The target is a chalcone isomerase domain-containing protein from unclassified Alphaproteobacteria, possibly just one domain of the full protein. The site combines strands, loops and a helical stretch, mixing greasy side chains with charged ones.

Target sequence: MKNFIFLTLALAIIPSLAKAEPYTYAPDNCDMQITFPEKPFIETKCLTSGEKKDCTDIVTYKKIIPPDASVNFRVTCVGYDKKELDTYTNEVVEKTLNKLMKDQGMEAYDVSSDDADGIRRATSMSVGTKDDVPYIYSGQIWIGDKSMFTLEAQMKGPKNDEIDKTFANILRDTYPKKLKVEKPNLKEK

The starting design is a minibinder of 65 residues: NDPSDSFMYLLYELSQVIIDSDDDDDDDEVKEKLEYIYKKLKKYHGVSEEEFKRLLRVFKNIYKV

The target's strands contribute M125, V127, I136 and M155, its loops D110 and K159, and its helical stretch runs from D161 to R172. All structures and effects described here are computed, with each predicted interface judged by calculation rather than measured. Each candidate is made from the current lead and compared with it. Mutations are always in the binder.

Q: The starting design has no reliably predicted position on the target, so its I19 and V58 have no known partners. What do I19F and V58R do?

A: The pair is predicted to impair binding. The candidate also fails to settle on the target, leaving no contacts to explain why.

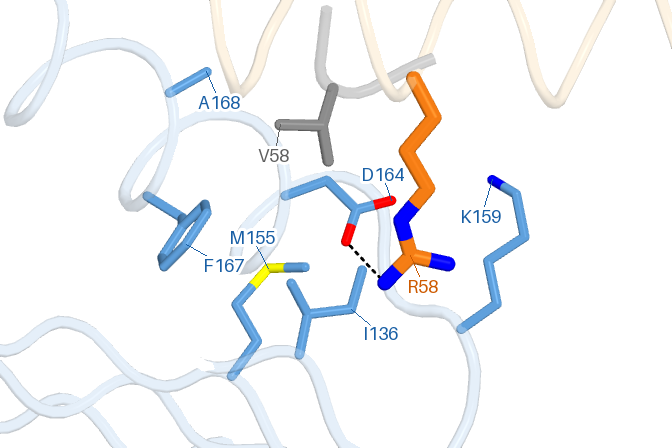
V58R near target I136, M155 and F167, with the old side chain gray, the new one orange and target residues blue. Only one of the repeated predictions is pictured each time, with dashes for its possible hydrogen bonds; some don't hold up in repeat predictions, and the text doesn't count them.

Q: What about L11Y, at an equally unplaced leucine in the binder's first helix?

A: It scores below the starting design. The binding position remains uncertain, so the structure offers no reason.

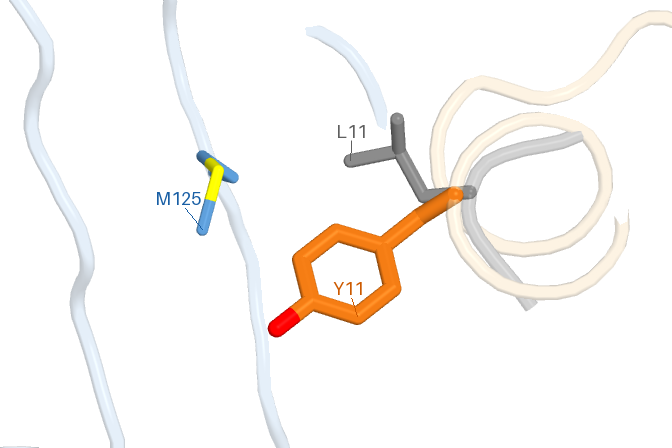
L11Y beside target M125.

Q: How do V58I in the third helix and K64F in the tail fare, again with no established contacts to start from?

A: The calculation disfavors them. No dependable complex emerges, and their effects cannot be separated.

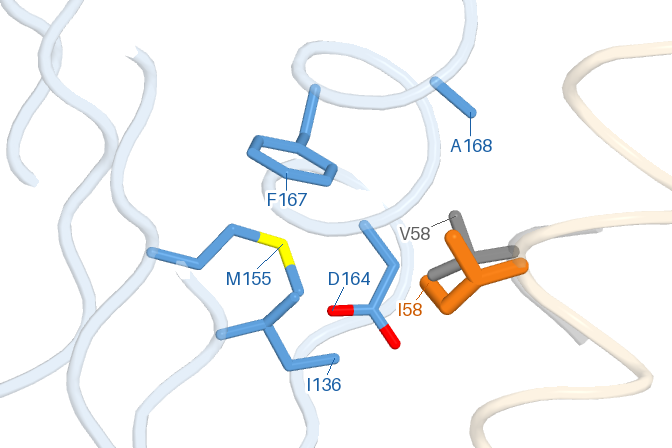
V58I with target I136, M155 and F167.

Q: N61, in the third helix, has no known partner either. What happens with N61F?

A: The modelled interface improves greatly, and this becomes the current lead. The binder now docks confidently, with F61 lying against target D164, K165 and A168 and making a backbone hydrogen bond to R172. The ring probably anchors it by covering the small alanine and the carbon portions of the charged neighbors.

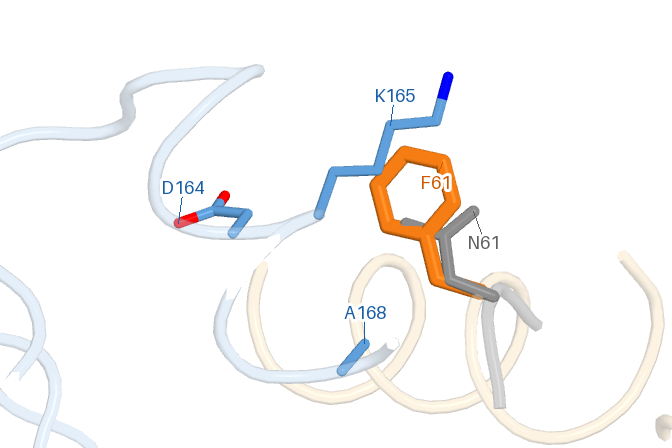
N61F with target D164, K165 and A168.

Q: Binder Q16 rests on target K187, and binder E51 on target V127 and G128. What follows from Q16K and E51D?

A: Predicted binding is impaired. K16 finds no lasting partner, and the shorter D51 touches only V127. Binder M8 also loses target V111, and binder V58 loses target M155. Repulsion between K16 and K187 may contribute, but neither mutation is tested alone.

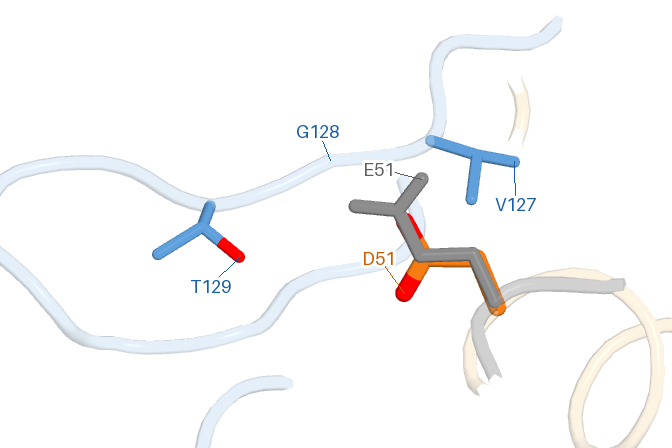
E51D beside target V127 and G128.

Q: Binder F7 covers target Y109, M125 and V127, while binder L55 grazes target M125 and I136. What do F7I and L55K bring?

A: The modelled interface deteriorates sharply, and the docking becomes uncertain. Isoleucine offers less surface than the ring, and lysine brings charge to a greasy patch. Either could be responsible.

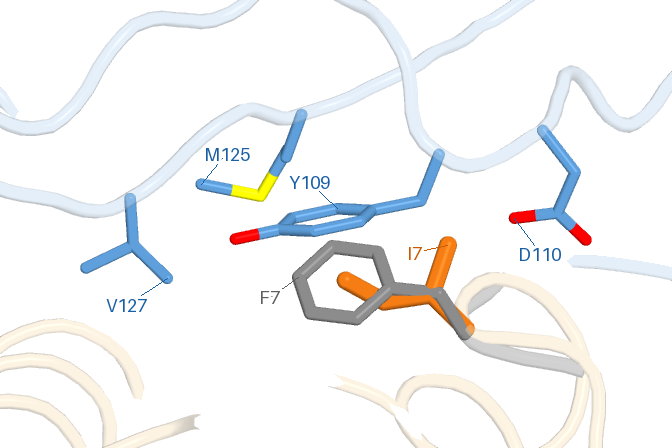
F7I, overlaid on the earlier design's pose, with target Y109, M125 and V127.

Q: Binder R57 forms salt bridges with target D161 and D164 and lies against the like-charged K159. What if R57A accompanies L55K, at the leucine grazing M125 and I136?

A: This candidate scores far below the current lead, with no reliable placement. Alanine cannot make those salt bridges. L55K is shared with the previous candidate, which makes it a suspect without isolating its effect.

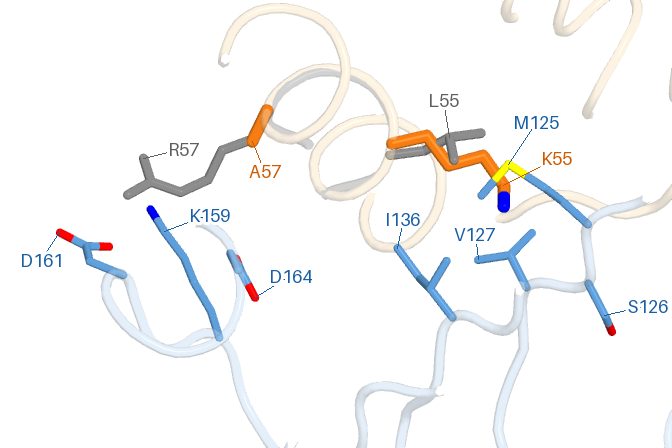
R57A and L55K, overlaid on the earlier design's pose, with target M125, I136, D161 and D164.

Q: Binder M8 lies across target D110, V111, T123, S124 and M125, with a backbone hydrogen bond to D110. What does M8I do?

A: It is strongly disfavored by the calculation, and the complex is no longer confidently placed. Both side chains are hydrophobic, so shape probably matters: flexible methionine can stretch along the strand, whereas isoleucine is shorter and branches near the backbone.

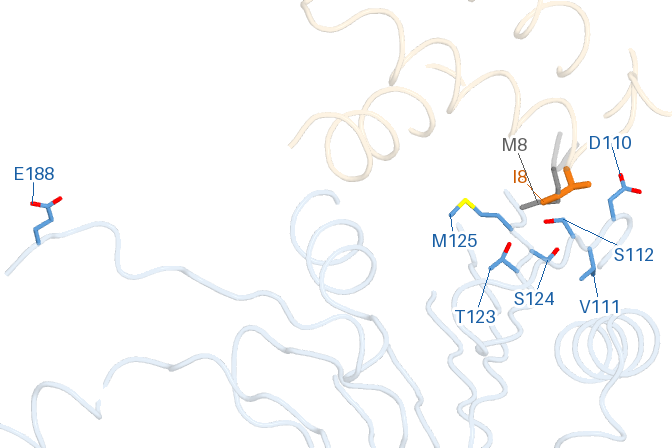
M8I with target D110, V111, T123, S124 and M125.

Q: Binder E51 touches target V127 and G128, and binder V58 touches target M155 and F167. How do E51Q and V58I fare together?

A: They are predicted to improve binding, and both enter the current lead. Q51 keeps only V127, while I58 keeps both partners. Binder L55 gains V127 as binder F7 loses it, and binder R54 shifts from target M155 to K159. A larger hydrophobic group and a neutralized charge may suit this greasy surface, though the credit cannot be divided. V58I appeared earlier in a disfavored pair, but with K64F and without F61.

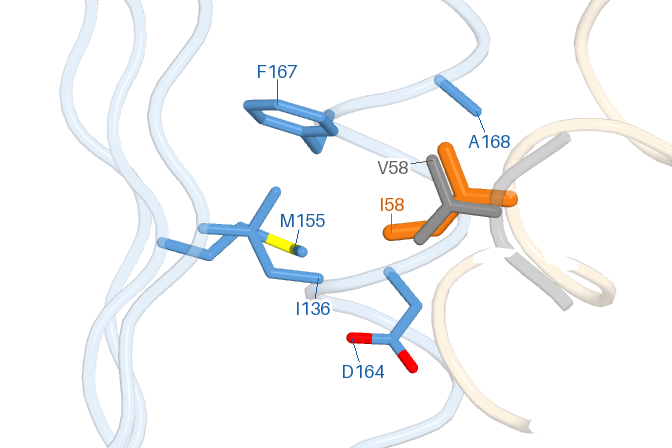
V58I with target I136, M155, D164 and F167.

Q: Binder Y12 leans on target E188 and K189, and binder V65 just brushes target R172. What comes of Y12N and V65P?

A: The modelled interface improves, and the current lead takes both. N12 hydrogen-bonds to target S112, P65 settles against R172, and binder Y9 lets go of K189. Contacts within the site may be worth more than those with the target's tail, although either mutation could account for the gain.

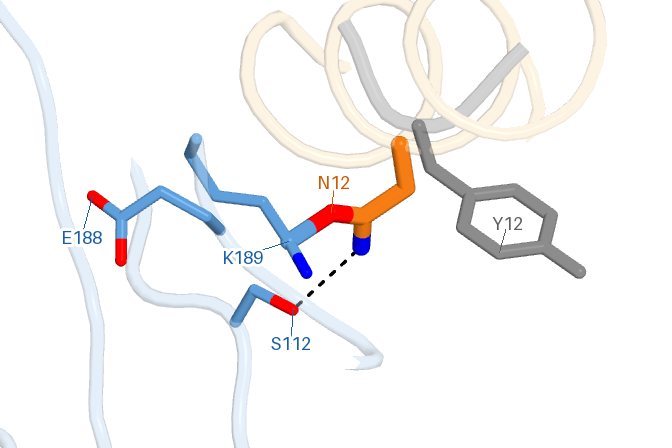
Y12N with target S112, E188 and K189.

Q: Binder I19 has no consistent partner, and binder Q51 sits on target V127. What about I19L with Q51F?

A: The pair scores below the current lead. L19 grazes target N185, and F51 spreads over target V127, G128, P134 and I136. Binder R54 gains packing on target D164 but loses its hydrogen bond to the P158 backbone, and binder I58 loses target M155. The ring may gain its contacts at its neighbors' expense.

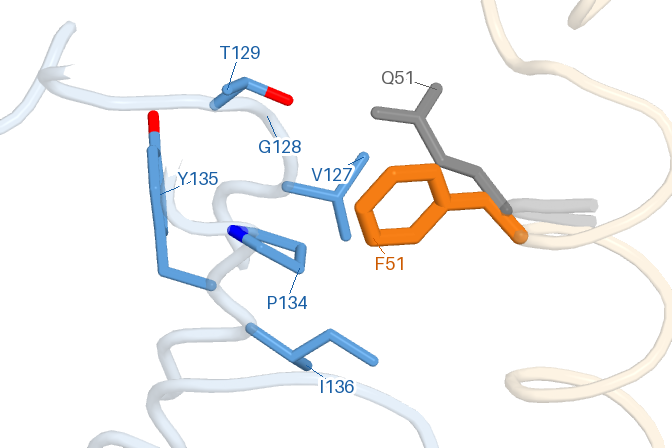
Q51F with target V127, G128, P134 and I136.

Q: Binder D28, in the second helix, makes no lasting contact with the target. What does D28E do?

A: Predicted binding is essentially unchanged, and the current lead stays. E28 keeps the same charge and likewise stays clear of the target.

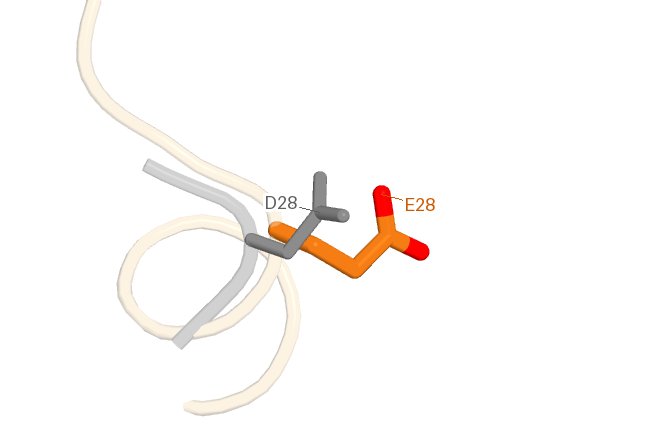
D28E, with no target residue close enough to draw.

Q: Binder M8 now also reaches target S112. Binder R54 touches target I136 and K159, hydrogen-bonds to the G157 and P158 backbone, and forms a salt bridge with D164. What happens with M8Q and R54Y?

A: The calculation heavily disfavors them. Q8 adds hydrogen bonds to target D110, S124 and M125 but stops packing against S112, T123 and M125. Y54 touches target I136, M155 and K159 without arginine's polar bonds. The binder also loses the N12 bond to S112, the L55 contact with I136 and the I62 contact with L171. The new hydrogen bonds apparently cannot cover these losses, though the blame may lie with either mutation.

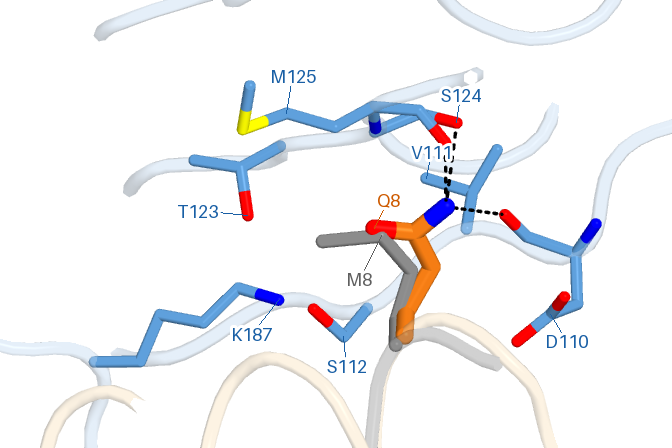
M8Q with target D110, S112, T123, S124 and M125.

Q: Binder F59 rests on target M125, while binder Y63 has no regular partner. How do F59A and Y63N fare?

A: The modelled interface deteriorates. Neither new residue holds a target contact, and binder N12, L55 and I58 lose target S112, I136 and D164 respectively. Removing the ring from M125 is a plausible cause, but Y63N may also matter.

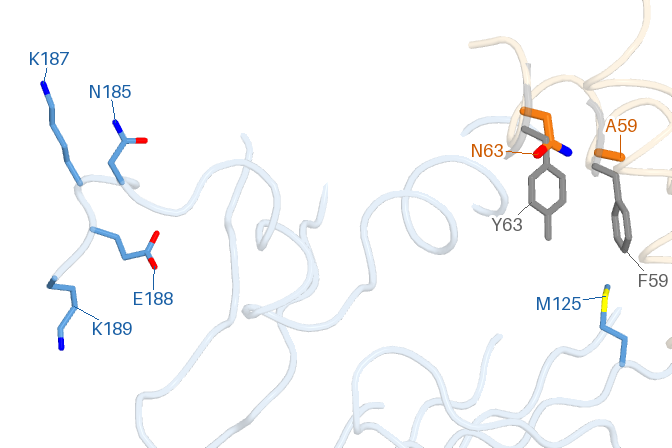
F59A and Y63N with target M125, N185 and K187.

Q: Binder V30, in the second helix, has no stable target contact. What does V30T change?

A: It scores about level with the current lead and is not kept. Threonine is similar in size and also makes no lasting contact.

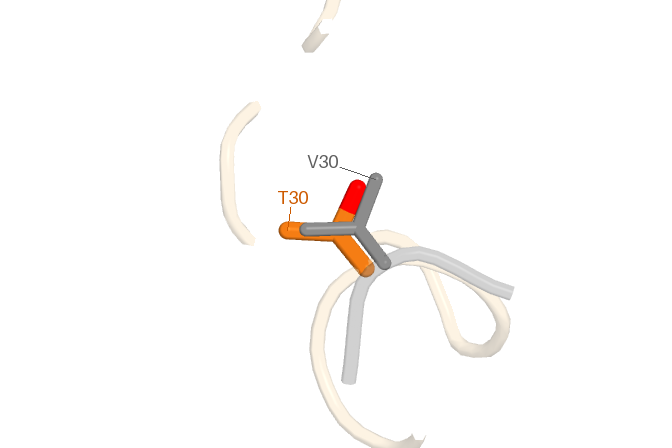
V30T, with no target residue near enough to show.

The best design overall carries Y12N, E51Q, V58I, N61F and V65P. It scores far above the start and has a confidently predicted interface.

Final sequence: NDPSDSFMYLLNELSQVIIDSDDDDDDDEVKEKLEYIYKKLKKYHGVSEEQFKRLLRIFKFIYKP

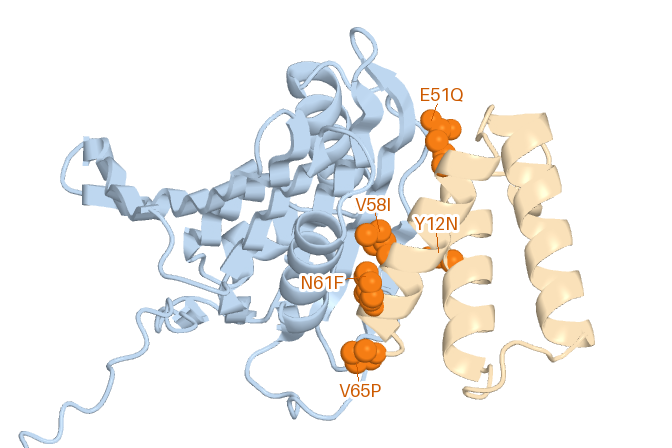
The final complex, with the target pale blue, the binder pale orange and side chains that differ from the start as orange spheres.

The predictions favor a binder that engages this target through its first and third helices. The clearest single-mutation evidence supports an aromatic ring at binder position 61, against the target's helix at A168, and a long, flexible, hydrophobic methionine at position 8, along the strand bearing M125. Binder F7, L11, L55, I58, F59 and I62 supply further hydrophobic cover across target M125, V127, I136, M155, F167 and L171.

Around that patch, the favored design has arginines at 54 and 57 to meet target D164 and D161, small polar residues at 6 and 12 to bond with target D110 and S112, a neutral glutamine at 51, and a proline at 65 against target R172.

The calculations argue against isoleucine at 8. Less directly, since these mutations come in pairs, they discourage glutamine at 8, lysine at 55, a bulky ring at 51, and giving up the arginines or the rings at 7 and 59. Conservative swaps at 28 and 30, away from the target, make little predicted difference.